Side-chain swaps in an antibody Fv against ribosomal protein mL49

The target is the large ribosomal subunit protein mL49 from Choanephora cucurbitarum.

Target sequence: MLRHIAQSTFQSTKRFYSTPAYTISRTTNKGLPVYSEYKNGNTRLLTIIRRIQGDSNALAKDLVNDFPEAVVQVKPTTKHVVIKGNHVNEIKEWLISKGF

Starting Fv, with heavy (HC) and light (LC) chains each numbered sequentially: VH: EVQLQESGPGLAKPSQTLSLTCSVTGSSSSLQKWNWIRKFPGNKLEYMGYIRYSGNTEYNPSLKSQISITRDTSKNHYYLQLNSVTTEDTATYYCARKVMKRAILDVWGTGTTVTVSS VL: DIVLTQSPASLPVSLGQRATISCRASKSLSLNGKNLLHWYQQKPGQPPKPLIYLASKLQSGVPARFSGSGSGTDFTLNIHPVEEEDAATYYCQHSVDPPRTFGGGTKLEIK

In silico complex, binder last:
Amino acid sequence: MLRHIAQSTFQSTKRFYSTPAYTISRTTNKGLPVYSEYKNGNTRLLTIIRRIQGDSNALAKDLVNDFPEAVVQVKPTTKHVVIKGNHVNEIKEWLISKGF
Amino acid sequence: EVQLQESGPGLAKPSQTLSLTCSVTGSSSSLQKWNWIRKFPGNKLEYMGYIRYSGNTEYNPSLKSQISITRDTSKNHYYLQLNSVTTEDTATYYCARKVMKRAILDVWGTGTTVTVSS
Amino acid sequence: DIVLTQSPASLPVSLGQRATISCRASKSLSLNGKNLLHWYQQKPGQPPKPLIYLASKLQSGVPARFSGSGSGTDFTLNIHPVEEEDAATYYCQHSVDPPRTFGGGTKLEIK
């Protein structure tokens, strides 16, 4: 039976055949951990990538290489990758294209 | 191959709302932005704004009170609405695609000329 | 708003010579070590076509006689050797912040 979940899981697991600098764990519902967040009373919108294992700075570098106009920050405490603006859908599609 | 084509009224009167359509054929993705640009008499280009597949928009602040960019994803159409036009809105209007990796408007429509006169 | 000032406004040039077009920004266009400055060509009766992205990278299908250089606030488009088909208006554009403004254009004319 053909399903999106099976294809997404397959793509996520089949891209790694060496030790990657980072990985991203999907949620228990097989969703990518990319969320929007409002700051300063809803005047600043951010996109946040969570559940990053390994080098979050490497993820941020890959992101700016593929999205040269992106304003990206790695949170020092949580190691989450934060992008200015609402880009949830674009970041999810990009992560899928990277094999996650 | 992606192709873009604008359509519009050709002629509008001052104070009317200008409505234009960008028809897109070929493959597209949420990693692309659909932009509107206009060229005035005298060859000056003005960036007007974009819409993403998600519906999120960015507008030129100078147009923010007049402009609306929307989309119909089932038709792969993108719409420009410009309220309360004046003769200074006479221009050739283009839609154009921006791809994420190159940060450049890589595919343009052929343009549609709109003249605003009484 | 970031202002892009192109010079010259009109550039007459002979076939086979070098054309040099300048774009100066009122604010640095550098972000993440990249210069967010792009060049377009527009021939009469046609829409603009992309030439150069990120200051110096050649768009697919663009001849190698086109090149871009510069950083920060000062950028240059070079065409060498100039060919008949290069008669057009050339525009720079930045994509740092909204509005993503264009330069005023440079009209290249073949003498």

Every structure here, and every gain, loss or lack of change in affinity, is a computational estimate rather than a measurement.

Step 1. HC L105M increases predicted affinity and becomes the template. Neither leucine nor methionine at this CDR-H3 position keeps a steady hold on the target, so the contacts do not explain the gain.

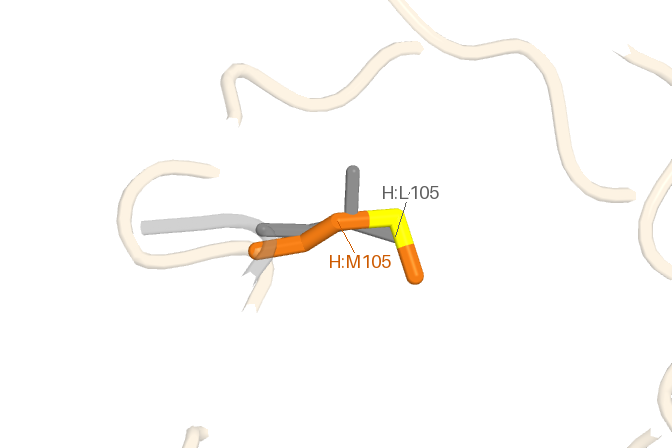
HC L105M, with no target residue near enough to draw; close-ups show the old side chain in gray, the new in orange and target residues in blue. These views use one predicted model apiece and draw its polar contacts as dashes; the text goes by what most predictions agree on, which may be fewer bonds.

Step 2. HC N56V is predicted to be severely damaging and is dropped. Asn56, in CDR-H2, only grazes target Asn86, yet the valine variant cannot be placed reliably on the target. So light a contact hardly accounts for the loss.

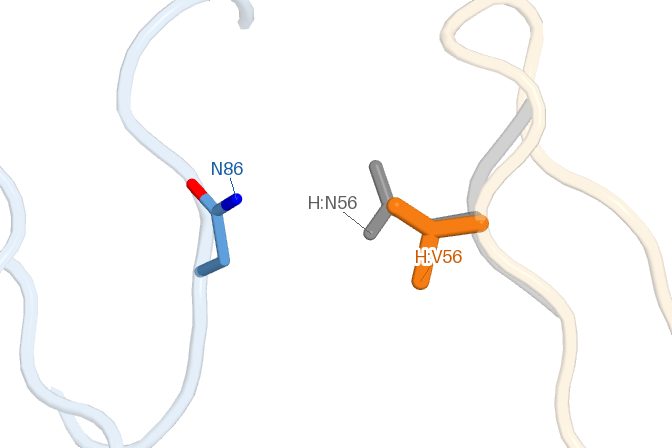
HC N56V, overlaid on the template's pose, near target Asn86.

Step 3. HC M100V + A103N is strongly disfavored by the calculation, and the template stands. In CDR-H3, Met100 rests against target Phe67 and Ala103 against target Glu69. The variant has no dependable binding mode. Valine may lack the reach, or asparagine may crowd a snug site, but the swaps cannot be judged separately.

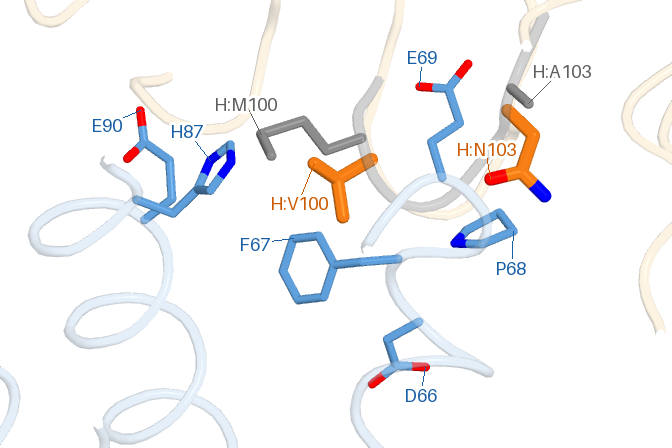
HC M100V + A103N, overlaid on the template's pose, with target Asp66, Phe67, Pro68, Glu69, His87 and Glu90.

Step 4. HC K33Y leaves predicted affinity about level and is not adopted. The CDR-H1 lysine forms a salt bridge with target Glu69, whereas tyrosine finds no stable partner. The bridge seems dispensable, perhaps because HC Lys98 also pairs with that carboxylate.

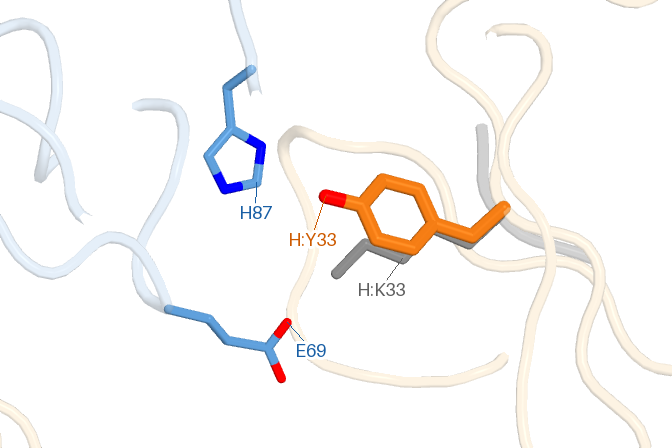
HC K33Y beside target Glu69 and His87.

Step 5. The predicted effect of HC K98Y + LC K34Y is negative, so both are discarded. In CDR-H3, Tyr98 replaces the lysine's salt bridge to target Glu69 with a hydrogen bond and packing. In CDR-L1, Lys34 merely brushes target Val64, Asn65 and Pro68, while Tyr34 settles against Pro68. Losing the charge at HC 98 is a plausible cause, though the pair leaves that unproven.

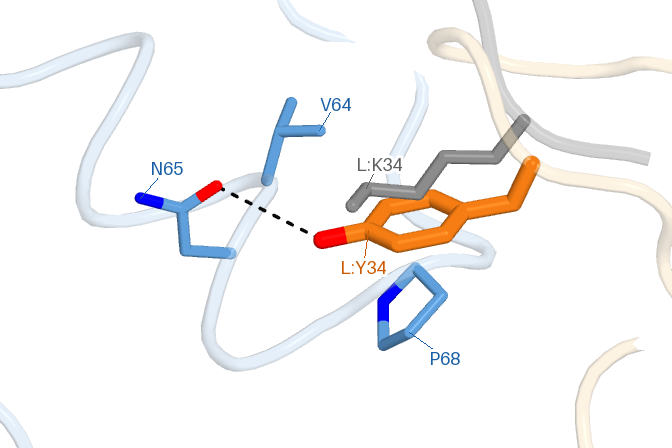
LC K34Y with target Val64, Asn65 and Pro68.

Step 6. HC K33Y + LC K34F is predicted to be advantageous, and both enter the template. HC Tyr33 now hydrogen-bonds to target Glu69 in place of the salt bridge. LC Phe34 turns the lysine's glancing contacts into packing against target Asn65 and Pro68, and aromatic rings generally sit well on proline. Since K33Y alone was neutral, the gain probably comes from the phenylalanine or from the combination.

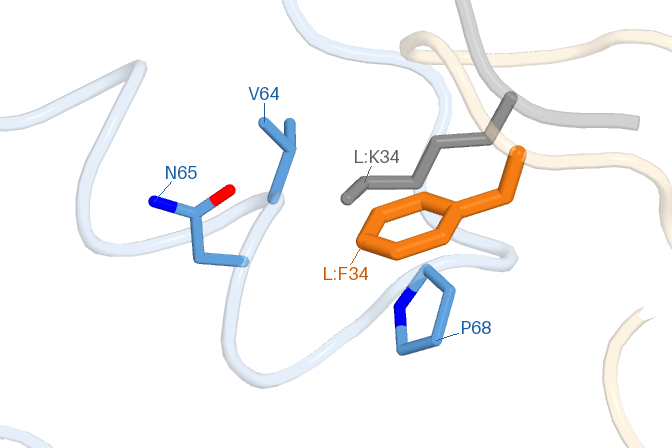
LC K34F with target Val64, Asn65 and Pro68.

Step 7. With LC N32W, predicted affinity decreases sharply, and the swap is rejected. Asn32, in CDR-L1, lies against target Val64 and hydrogen-bonds to the backbone of target Pro68 and Ala70. Tryptophan yields no credible complex, presumably because a bulky ring cannot reproduce the amide's close fit to the main chain.

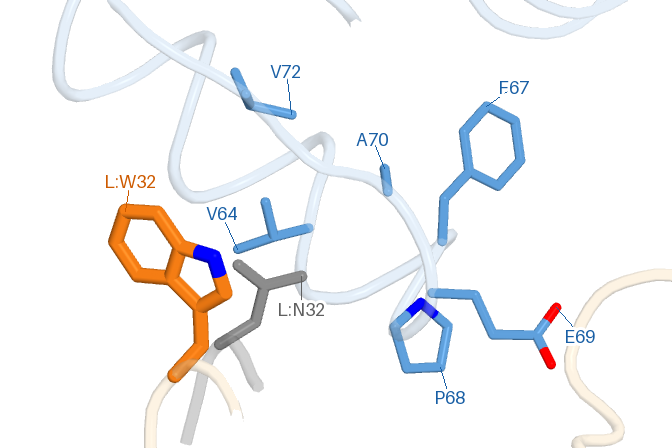
LC N32W, overlaid on the template's pose, with target Val64, Phe67, Pro68, Glu69, Ala70 and Val72.

Step 8. HC S30T is predicted to be tolerated, without displacing the template. This CDR-H1 serine hydrogen-bonds to target Glu93 through both side chain and backbone. Threonine keeps a hydroxyl and still bonds to Glu93, giving up the backbone interaction but adding packing, apparently an even trade.

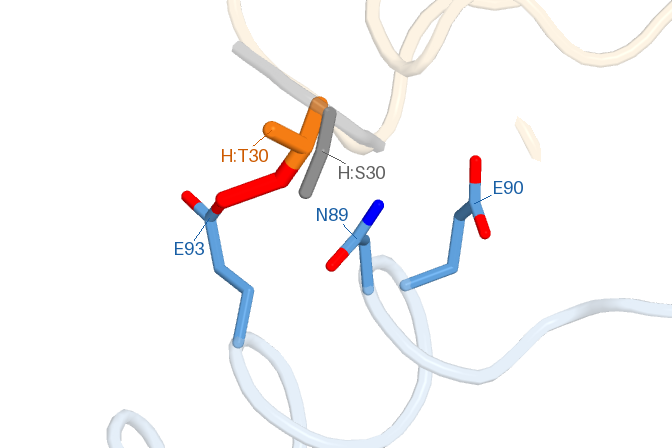
HC S30T near target Asn89, Glu90 and Glu93.

Step 9. LC F34M has a neutral predicted effect, so phenylalanine stays. Methionine retains target Pro68 and exchanges target Asn65 for Val64, while LC Ser95 gains packing against target Glu69. A sizeable nonpolar side chain seems sufficient here, aromatic or not.

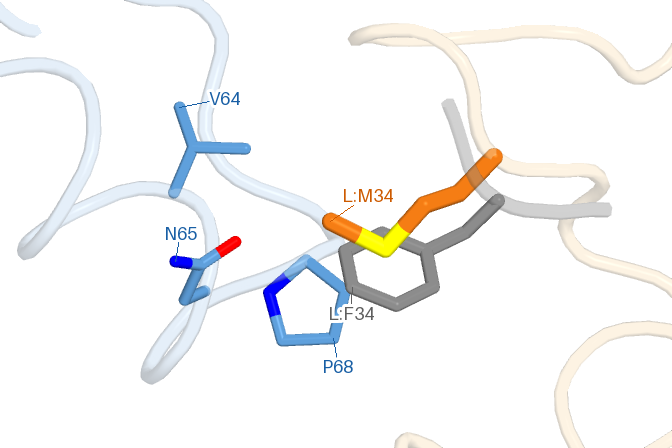
LC F34M with target Val64, Asn65 and Pro68.

Step 10. The calculation heavily disfavors LC N32F, and asparagine is retained. As with tryptophan, no trustworthy pose emerges. Phenylalanine cannot hydrogen-bond to the backbone of target Pro68 and Ala70, and the two aromatic results suggest that this pocket suits a compact polar group.

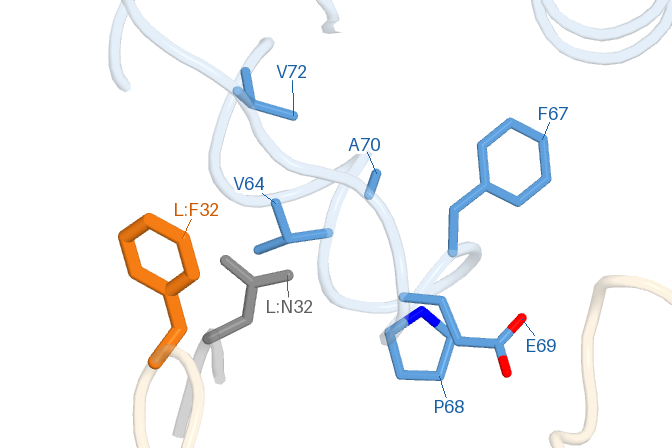
LC N32F, overlaid on the template's pose, with target Val64, Phe67, Pro68, Glu69, Ala70 and Val72.

Step 11. HC L31R makes little difference to predicted affinity and is set aside. The CDR-H1 leucine packs against target Phe67, Glu90 and Glu93. Arginine keeps only Phe67, and HC Ser54 loses touch with target Asn89. Despite the neighboring glutamates, no salt bridge forms, which may be why the added charge brings nothing.

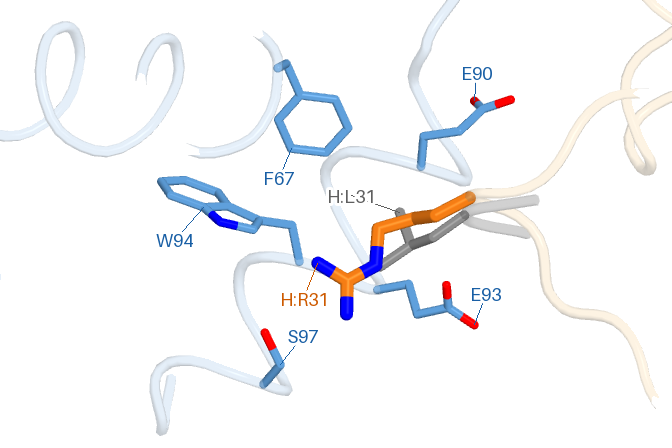
HC L31R among target Phe67, Glu90, Glu93, Trp94 and Ser97.

Step 12. Predicted affinity decreases with HC L31I + N56D, and neither is kept. Ile31 loses target Phe67 and only skims Glu90 and Glu93. Asp56 barely reaches target Asn86, against which asparagine packs in this template. HC Ser30 also loses its backbone bond to target Glu93, HC Ser54 its contact with target Asn89, and LC Arg100 its salt bridge to target Glu69. Either the isoleucine's branching or a new negative charge facing an acidic surface could underlie this loosening.

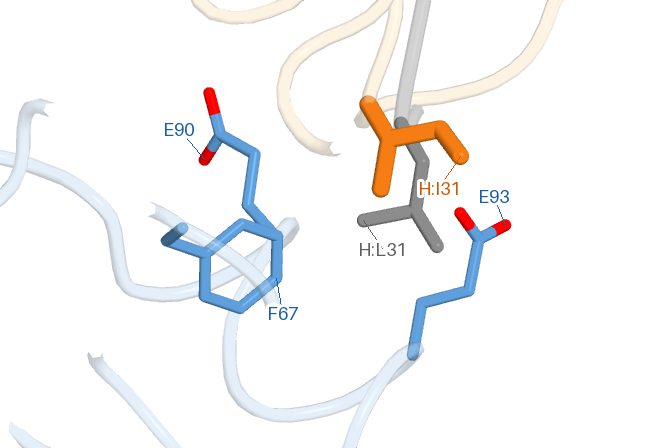
HC L31I with target Phe67, Glu90 and Glu93.

Step 13. HC Y53L + N56V has a positive predicted effect and gives the new template. In CDR-H2, neither Tyr53 nor Leu53 engages the target steadily, and Val56 packs against target Asn86 as asparagine did. HC Met100 shifts from target Glu90 to Trp94, a more natural partner for a nonpolar chain, which may help. N56V alone was severely damaging in step 2, so its effect appears to depend on context, whether Leu53 or the swaps from step 6.

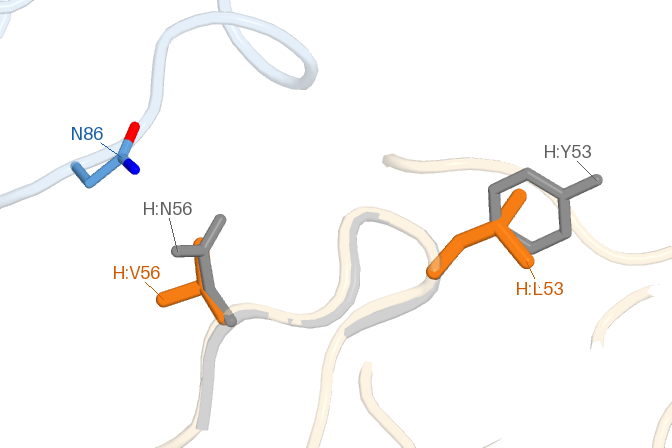
HC Y53L + N56V near target Asn86.

Step 14. HC M100Y is predicted to be damaging, so methionine remains. Met100 touches both target Phe67 and Trp94. Tyrosine holds Phe67 but meets target Asp66 instead of Trp94, and HC Leu31 picks up Phe67. A long, flexible chain probably fits this aromatic patch better than a rigid ring.

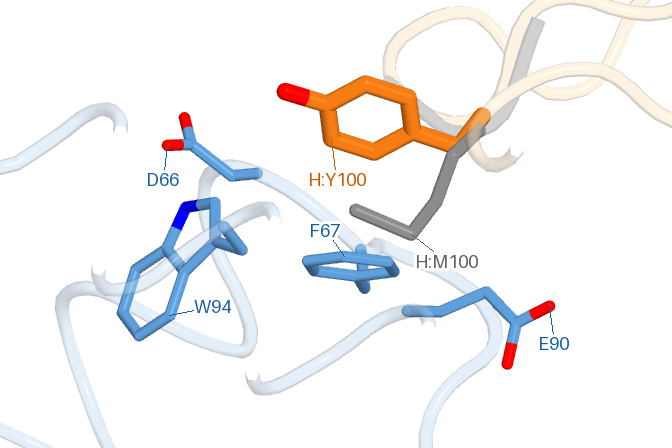
HC M100Y with target Asp66, Phe67, Glu90 and Trp94.

Step 15. For HC S30V the predicted effect is neutral, and the template is unchanged. Valine gives up serine's hydrogen bonds to target Glu93 but packs against target Asn89, Glu90 and Glu93. Taken with threonine, this suggests that packing can substitute for hydrogen bonding here.

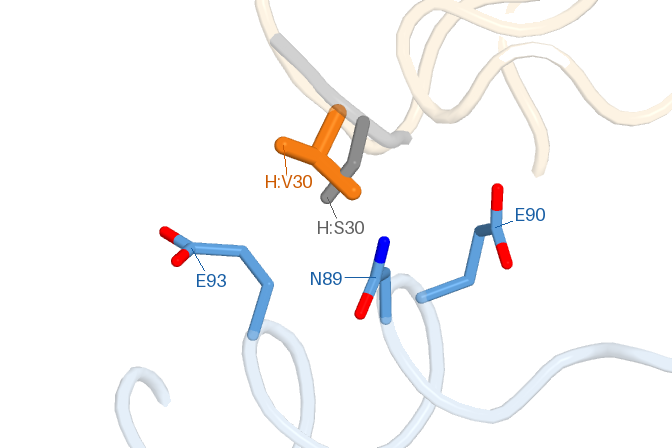
HC S30V against target Asn89, Glu90 and Glu93.

Step 16. HC R52D + V56S greatly decreases predicted affinity and is discarded. Arg52, in CDR-H2, forms a salt bridge with target Glu90, hydrogen-bonds to target His87 and the Asn86 backbone, and packs against His87 and Glu90. Aspartate loses all this and puts a like charge beside Glu90. Ser56 gains hydrogen bonds to target Asn86 and HC Leu31 gains target Phe67, but HC Ser30 loses its backbone bond to target Glu93, and HC Ser54 and Met100 part from target Asn89 and Trp94, respectively. Charge reversal is the likeliest cause, although it is not isolated.

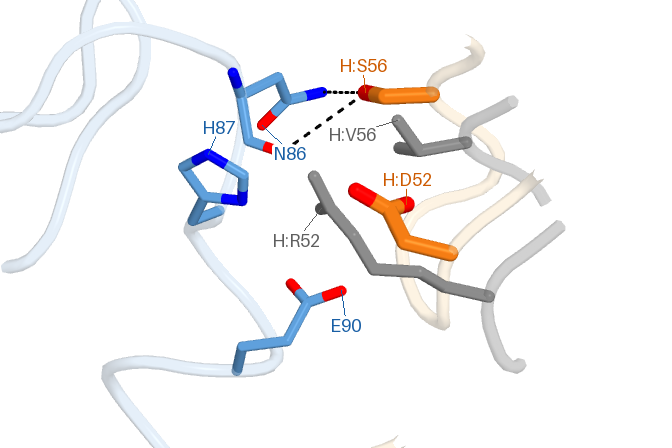
HC R52D + V56S with target Asn86, His87 and Glu90.

The best design is the template from step 13, carrying HC K33Y + Y53L + N56V + L105M and LC K34F. Its predicted affinity is far above that of the starting Fv, and its interface is modelled with confidence.

Final sequence: VH: EVQLQESGPGLAKPSQTLSLTCSVTGSSSSLQYWNWIRKFPGNKLEYMGYIRLSGVTEYNPSLKSQISITRDTSKNHYYLQLNSVTTEDTATYYCARKVMKRAIMDVWGTGTTVTVSS VL: DIVLTQSPASLPVSLGQRATISCRASKSLSLNGFNLLHWYQQKPGQPPKPLIYLASKLQSGVPARFSGSGSGTDFTLNIHPVEEEDAATYYCQHSVDPPRTFGGGTKLEIK

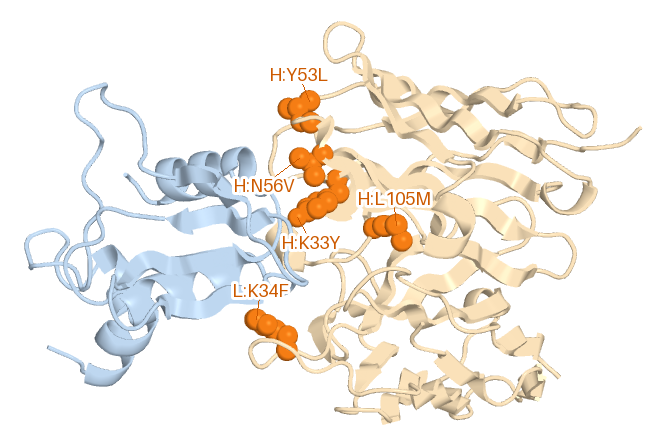
The final complex, with the target pale blue, the binder pale orange and side chains that differ from the start as orange spheres.

Against this acidic face of mL49, the predictions favor well-placed positive charges: HC Arg52 at target Glu90, HC Lys98 and LC Arg100 at target Glu69, and HC Lys101 at target Asp66, though the last two were never varied. They also favor a compact hydrogen-bonding asparagine at LC 32 for the target backbone at Pro68 and Ala70. Nonpolar packing is best supplied by HC Met100 across target Phe67 and Trp94, and by phenylalanine or methionine at LC 34 over target Pro68, beside LC Leu36 and Leu54.

Near target Glu93, HC 30 accepts serine, threonine or valine, and HC 31 leucine or arginine. Valine at HC 56 is favored only in context, and the contacts do not explain what HC Leu53 or Met105 contributes. The calculations argue against aromatics at LC 32 and tyrosine at HC 100. Less directly, since these came from paired swaps, they discourage acidic residues in CDR-H2, removing the charge at HC 98, and shortening HC 100 while enlarging HC 103.